Side-chain replacements in a minibinder against a Sphingomonas RNase H type-1 domain-containing protein

The starting design was a 64-residue minibinder that laid two helices against an RNase H type-1 domain-containing protein from Sphingomonas. All structures and effects on binding described here were inferred by computation, and none was observed experimentally.

Target sequence: MKVFFDGGCRPAGMEWAVVIAGRAQFGDDLGPGTSMAAEWLALLAAIRLADAQGIDDPLFLGDAAAVIQQATGKVRCPSACRPYFEALPRPGSSLRIRYLRRTQNLAGIALDARRL

Starting binder sequence: MTEAEEEVADELEALRFLAQIGREAFERLMRASGGNPSEEEVRRFYSAARQIAIYAIPALRRLQ

Folding the sequences together gives this model.
Amino acid sequence: MKVFFDGGCRPAGMEWAVVIAGRAQFGDDLGPGTSMAAEWLALLAAIRLADAQGIDDPLFLGDAAAVIQQATGKVRCPSACRPYFEALPRPGSSLRIRYLRRTQNLAGIALDARRL
Amino acid sequence: MTEAEEEVADELEALRFLAQIGREAFERLMRASGGNPSEEEVRRFYSAARQIAIYAIPALRRLQ
Repeated sequence: MKVFFDGGCRPAGMEWAVVIAGRAQFGDDLGPGTSMAAEWLALLAAIRLADAQGIDDPLFLGDAAAVIQQATGKVRCPSACRPYFEALPRPGSSLRIRYLRRTQNLAGIALDARRL
Repeated sequence: MTEAEEEVADELEALRFLAQIGREAFERLMRASGGNPSEEEVRRFYSAARQIAIYAIPALRRLQ
């Protein structure tokens, strides 16, 4: 089952969206941060929500290529993102996390539309 | 269910979701503006609708 995630950082703070089975969930009021931190929080939220919903074989999809490479162990995680990496509930190399273009990321579309 | 049928079902689910997102965004705009949105508010809504269309148009062509 596809699990879309997207994070962003606005002046009001970090936020994320997760889309599973045609339904969106959001996080906001996450305090100040960076776009990379928000994308990490989005990934962690996506994993937590997929586990809570009992999704058997989730495919996590996002447009944050750097976070995906860090989480799957293909690139060393920066020290600033280490707490997020350590918060992964299981090794990122065991998770199916794939890149997709922003125009195809339902979570990004939902997050942007919410800002109206 | 075949792989092709699963892809069609996934695309229809995505299109339904995007239609819901677009409707909800319009309803928020009308509620926030009292039914009289500013030019800037209309422009921001149009930008969101454009993102939905960028996804949806190729998806609809694949379903034909």

On the binder's first helix, F17 bridged the target's strand and loop residues V19 and G22 to A24 and its helical residues L106 and A110, with binder E13, A14 and L18 packed alongside. The second helix ran along the target's C-terminal segment, from binder F45 on target L116 to binder I54 and Y55 around target T103 and Q104. Each variant was made from, and compared with, the best design so far, termed the template.

1. The first variant combined G22->L and P58->Y, at binder positions that had no steady contact with the target. The modelled interface improved, and this became the template. Y58 packed against target Q104, while binder R62 gained a hydrogen bond to Q104 and binder I21 reached target A110. L22 made no lasting contact. Replacing glycine and proline may have steadied the helices, although the two contributions could not be separated.

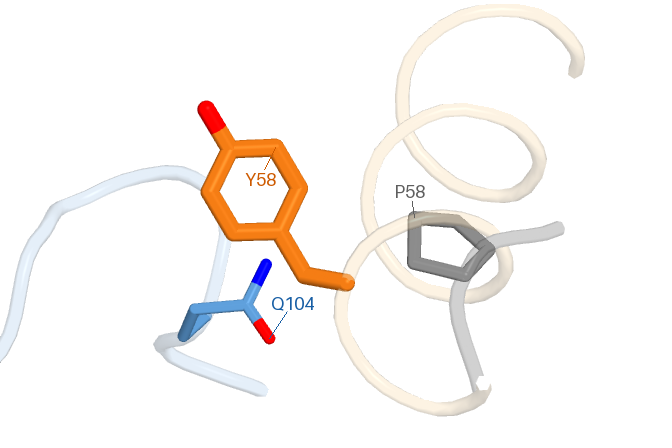
P58->Y beside target Q104, with the old side chain gray, the new one orange and the target's residues blue. These views use one predicted model apiece and draw its polar contacts as dashes; the discussion ignores those that don't recur across predictions.

2. F17->S and I54->S replaced the bridging ring and an isoleucine that rested on target T103. The variant scored far below the template. S17 formed a hydrogen bond to the backbone of target G22, and S54 lost contact. A small polar group probably could not compensate for the nonpolar packing removed.

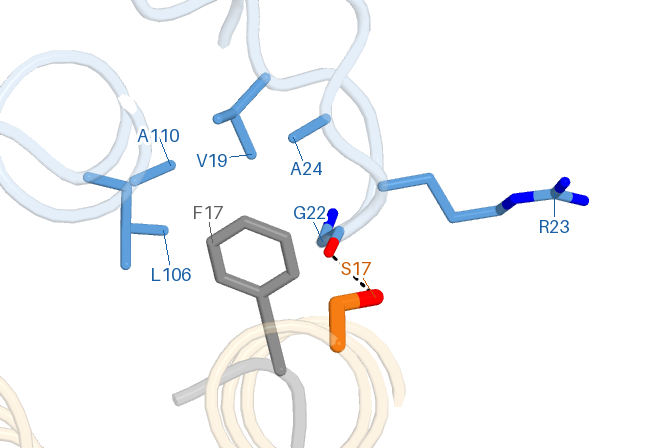
F17->S among target V19, G22, R23, A24, L106 and A110.

3. R28->W changed a residue hydrogen-bonded to the backbone of target A113, and F45->V one that now only grazed target L116. Predicted affinity was essentially unchanged. W28 packed against L116 and V45 remained marginal, so the new packing may have offset the loss of hydrogen bonds from binder R28 and Q51.

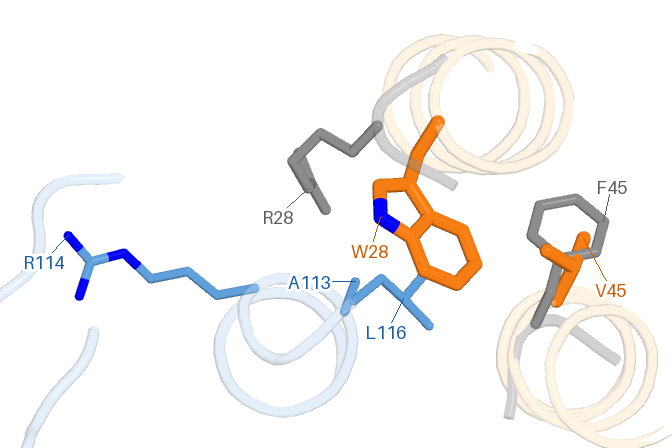
R28->W and F45->V with target A113, R114 and L116.

4. L18->I altered only the branching of a side chain that lay against target L106 and I109. The modelled interface deteriorated sharply. I18 held no steady contact, and binder Q51 parted from target D112. Branching nearer the backbone apparently fitted poorly in this template.

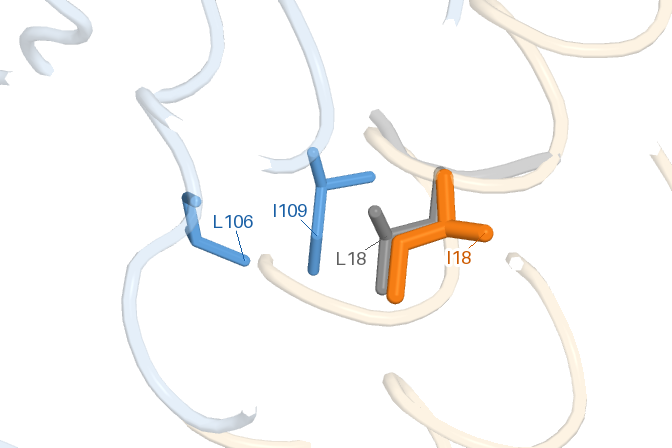
L18->I beside target L106 and I109.

5. F17->I was paired with R28->D, replacing the bridging ring and the arginine bonded to the backbone of target A113. The pair was expected to reduce affinity greatly. The binder could not be placed reliably, leaving no contacts from which to assign the loss to either replacement.

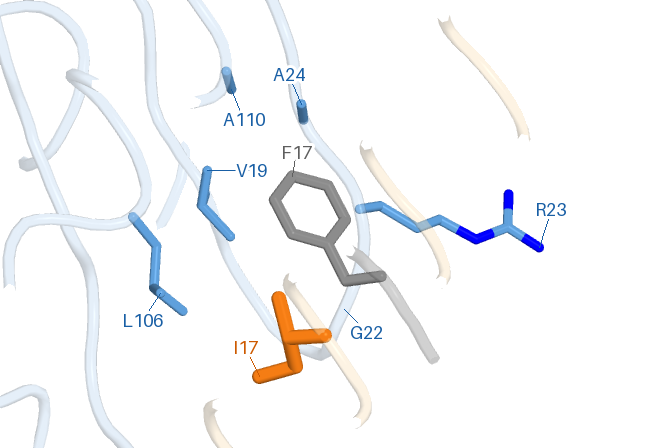
F17->I with target V19, G22, R23, A24, L106 and A110.

6. F17->L exchanged the same ring for leucine, while A48->G removed a methyl group that brushed target L116. This variant scored level with the template. L17 retained packing on target V19 and G22, and binder A25 gained contact with L116. A sizeable nonpolar residue of suitable shape therefore seemed sufficient at position 17.

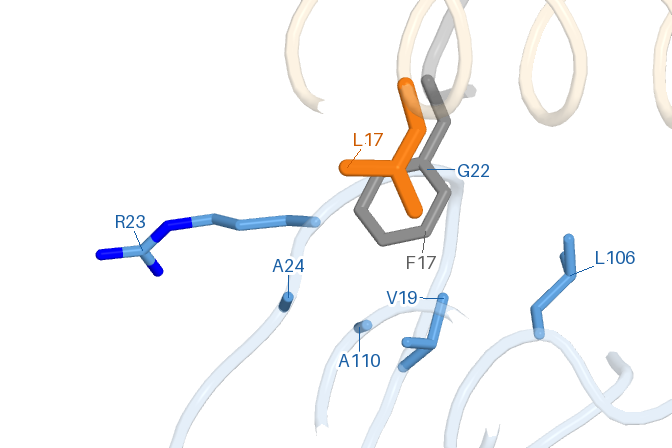
F17->L with target V19, G22, R23, A24, L106 and A110.

7. A48->Y enlarged the alanine near target L116, and R62->H replaced the hydrogen-bond partner of target Q104. The modelled interface deteriorated. Y48 bonded to the backbone of target I109 and packed on I109, D112, A113 and L116, but H62 made no steady contact and binder Q51 lost its packing on D112. Those losses may have outweighed the tyrosine's added contacts.

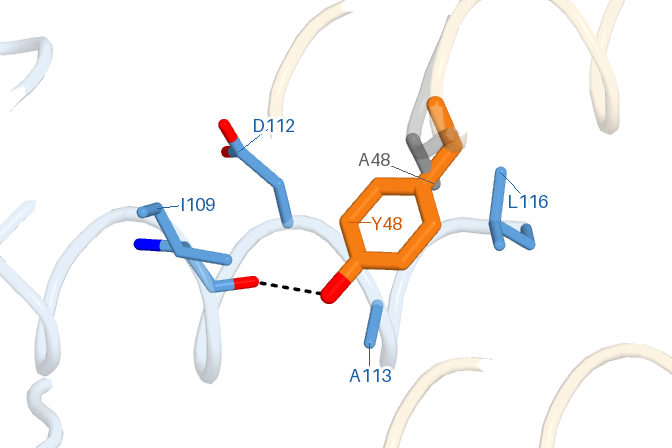
A48->Y with target I109, D112, A113 and L116.

8. A25->S added a hydroxyl to a residue in glancing contact with target L116. No appreciable change in affinity was predicted. S25 only skimmed target A113 and L116, consistent with a peripheral position.

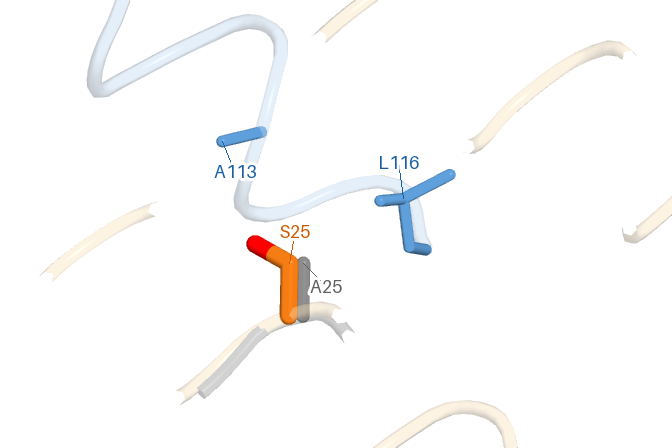
A25->S near target A113 and L116.

9. F17->A cut the bridging side chain to a methyl group, and Q20->K changed a residue without a steady target partner. The variant fell far below the template in score, and no dependable binding arrangement emerged. Given the other results at position 17, loss of nonpolar bulk was the likelier cause.

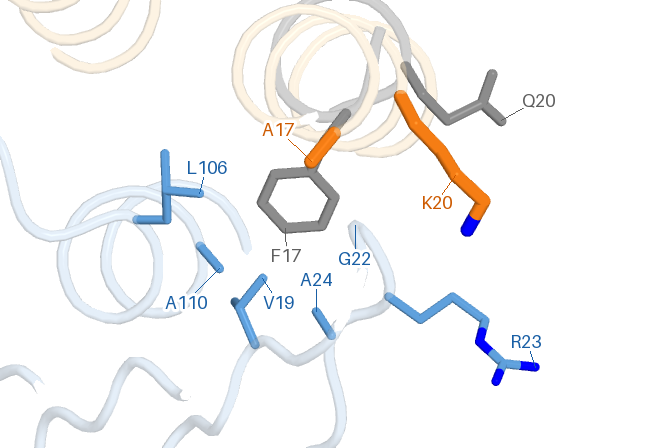
F17->A and Q20->K with target V19, G22, R23, A24, L106 and A110.

10. F17->S, at the bridging position, was combined with R44->L, where arginine lightly touched target L116. A large reduction in affinity was expected. S17 merely grazed target G22 and A24, and L44 stayed marginal. New salt bridges, from binder E7 and E13 to target K2 and R23 respectively, apparently could not replace the lost hydrophobic packing.

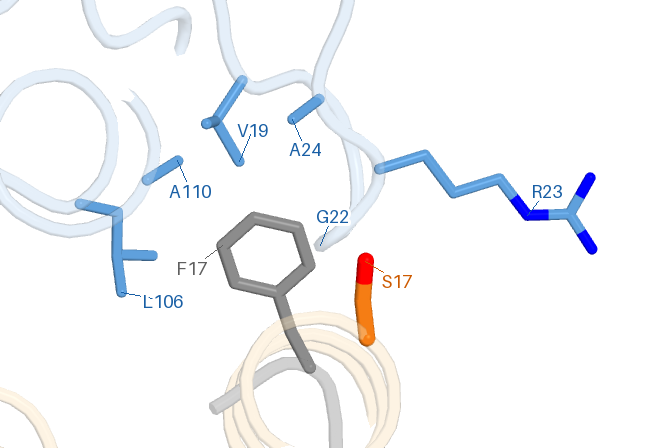
F17->S with target V19, G22, R23, A24, L106 and A110.

11. R62->E reversed the charge of the residue hydrogen-bonded to target Q104. It scored below the template. E62 had no stable contact, although binder Y58 reached target T103. This single replacement suggested that arginine's reach and hydrogen-bond donors were useful, in keeping with variant 7.

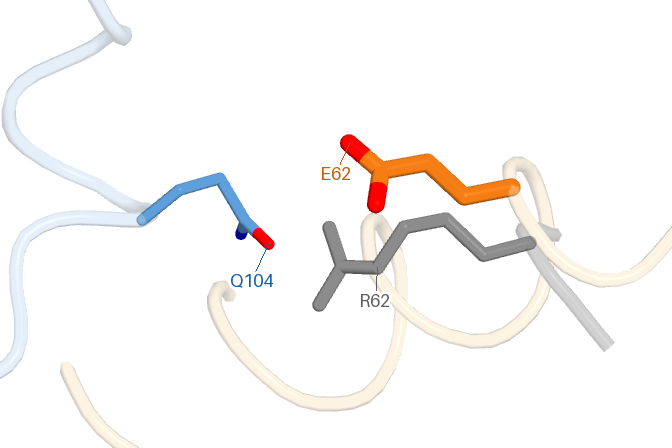
R62->E beside target Q104.

12. R44->Y put a ring where arginine had skimmed target L116. The modelled interface neither improved nor deteriorated. Y44 packed against L116, but binder Q51 lost its hold on target D112, and the two changes possibly cancelled.

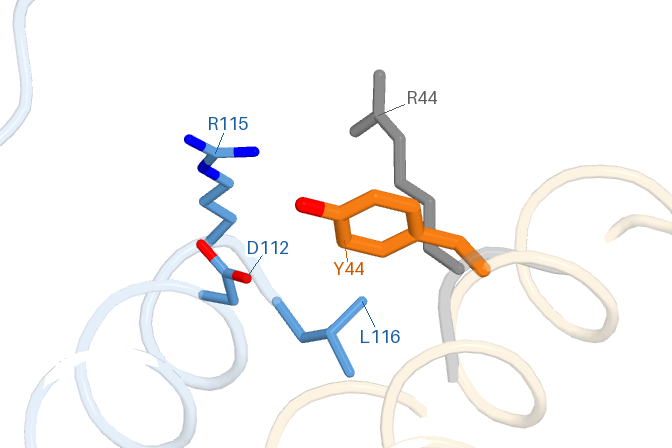
R44->Y with target D112, R115 and L116.

13. E13->L changed a residue resting on target A21, and L18->V shortened one packed against target L106 and I109. The score stayed about the same. L13 kept the A21 contact, suggesting that charge was dispensable there, while V18 retained only I109. The contacts did not fully explain why this pair was tolerated when variant 4 was not.

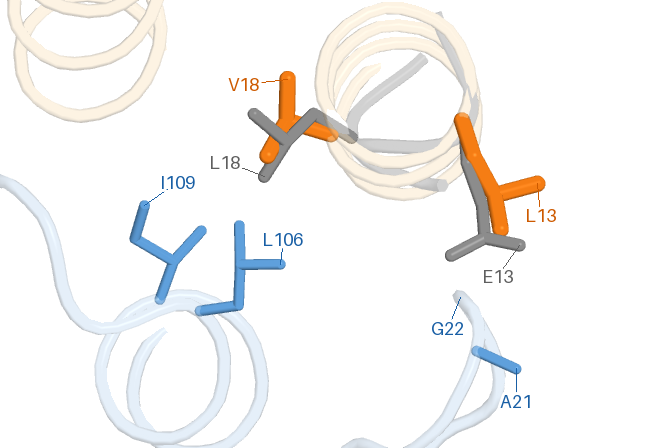
E13->L and L18->V with target A21, G22, L106 and I109.

14. A48->L, at the fringe of target L116, accompanied Y55->E, where tyrosine lay across target Q104, L106 and I109. The modelled interface deteriorated markedly. L48 packed on target A113 and L116, but E55 lost L106, and binder A14, I21 and Q51 also lost packing. A carboxylate beside this nonpolar surface was a plausible cause, though it was not tested alone.

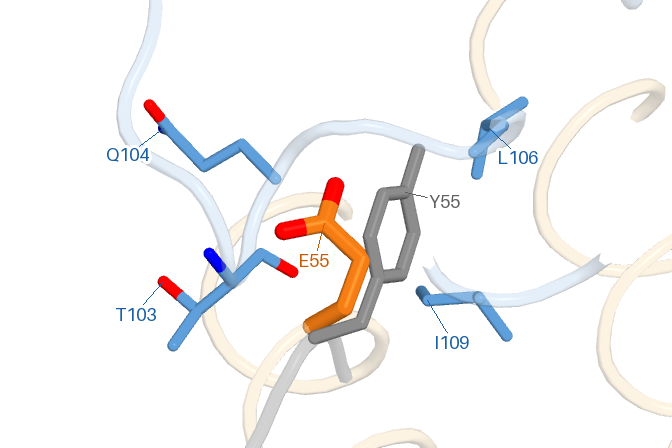
Y55->E with target T103, Q104, L106 and I109.

15. A48->T modestly enlarged the alanine that brushed target L116. The replacement was expected to enhance affinity and was carried into the template. T48 made only light contact with target A113, and binder Q51 separated from target D112, so the contacts offered no clear explanation.

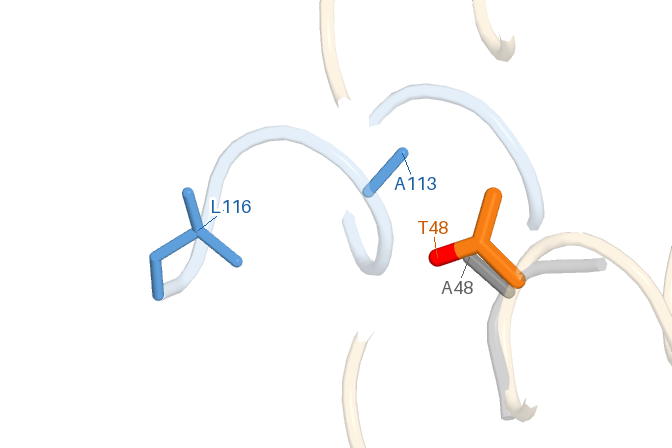
A48->T near target A113 and L116.

16. A25->S and V42->I altered residues that lacked steady target contacts in the new template. The variant scored on a par with it. S25 just reached target A113 and I42 remained out of contact, which probably left the interface little affected.

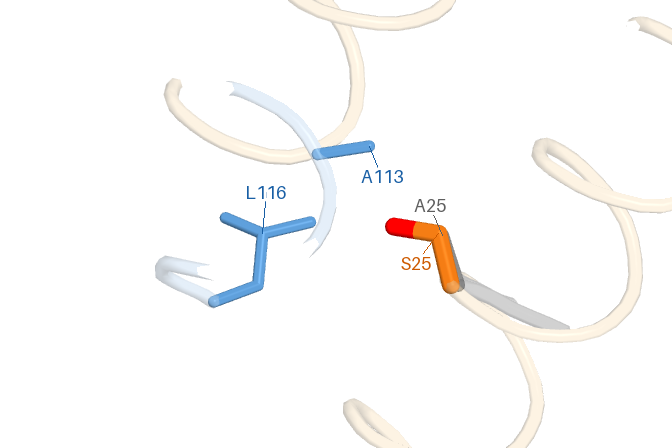
A25->S with target A113 and L116.

17. A9->M, at a position without a target partner, was joined by F17->L at the bridging ring. Expected affinity held steady. M9 found no partner, L17 again packed on target V19 and G22, and binder Q51 gained target I109. As in variant 6, leucine appeared to preserve enough of the ring's packing.

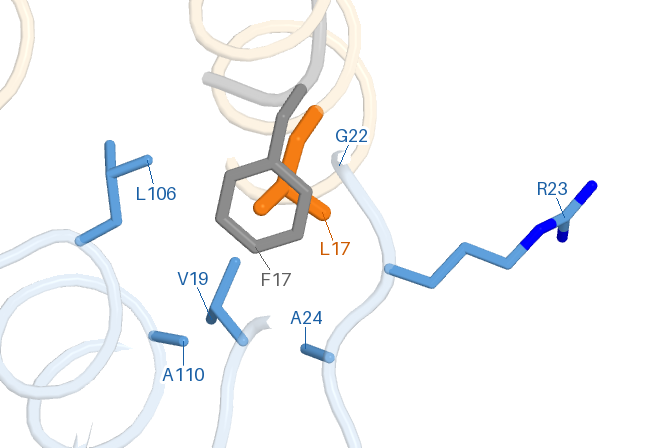
F17->L among target V19, G22, R23, A24, L106 and A110.

18. E13->A shortened a residue lying on target A21 and G22, alongside V42->I away from the contact surface. The result scored well below the template. A13 kept only A21, while binder A14 lost target L106 and binder F17 lost target R23. Since V42->I had been tolerated in variant 16, the shorter side chain at position 13 was probably responsible.

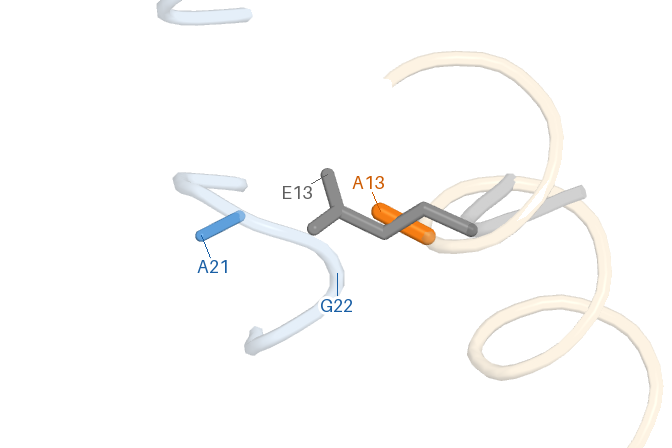
E13->A beside target A21 and G22.

19. L18->I, at the leucine packed against target L106 and I109, was combined with L29->I, at a residue with no steady contact. The modelled interface improved, and both replacements were kept. I18 touched L106 and I109 only lightly and I29 made no stable contact, but binder T48 settled on target A113 and L116, and binder Q51 regained its hydrogen bond to target D112. The contrast with variant 4 suggested that I29, T48 or both changed how I18 was accommodated.

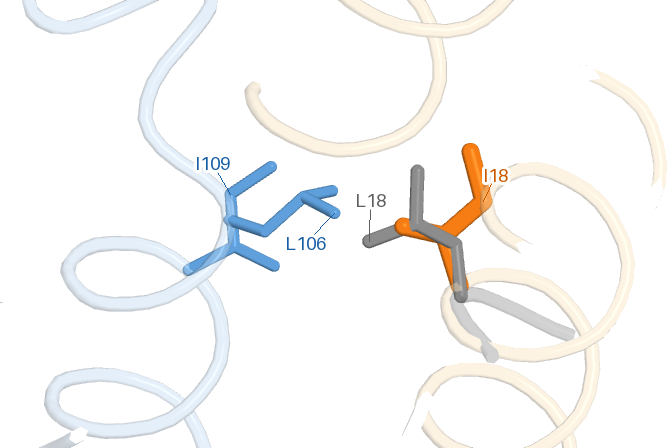
L18->I with target L106 and I109.

Variant 19 was the best design overall. It carried L18->I, G22->L, L29->I, A48->T and P58->Y, scored far above the starting design, and had a confidently predicted interface.

Final binder sequence: MTEAEEEVADELEALRFIAQILREAFERIMRASGGNPSEEEVRRFYSTARQIAIYAIYALRRLQ

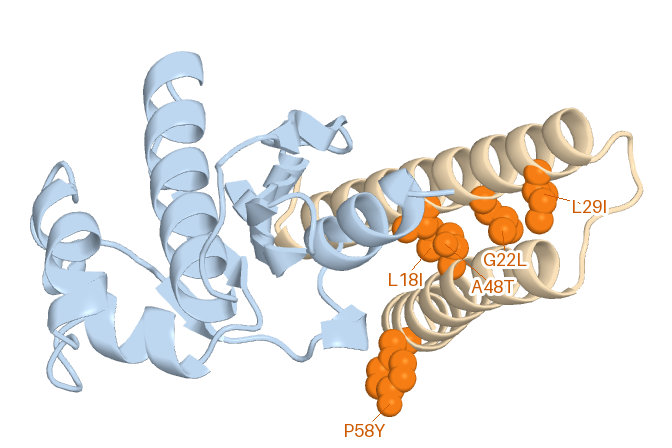
The final complex, with the target pale blue, the binder pale orange and side chains that differ from the start as orange spheres.

The predictions favored a large nonpolar residue at binder position 17, facing target V19 and G22. Phenylalanine also reached target L106 and A110, and leucine was tolerated, whereas every variant with serine, alanine or isoleucine there fared much worse, each alongside a second replacement. Nearby, they favored glutamate or leucine over alanine at position 13, with binder A14 and I21 packing on the target helix. On the second helix, the preferred arrangement placed Y55 across target Q104, L106 and I109, I54 on target T103, and Y58 and the hydrogen-bond donor R62 at target Q104. Threonine was favored at position 48, beside target A113 and L116, while several replacements around L116 made little difference. The predictions argued against acidic residues at 55 and 62, possibly against glycine at 22 and proline at 58, and against assuming that isoleucine at 18 would behave alike in every template.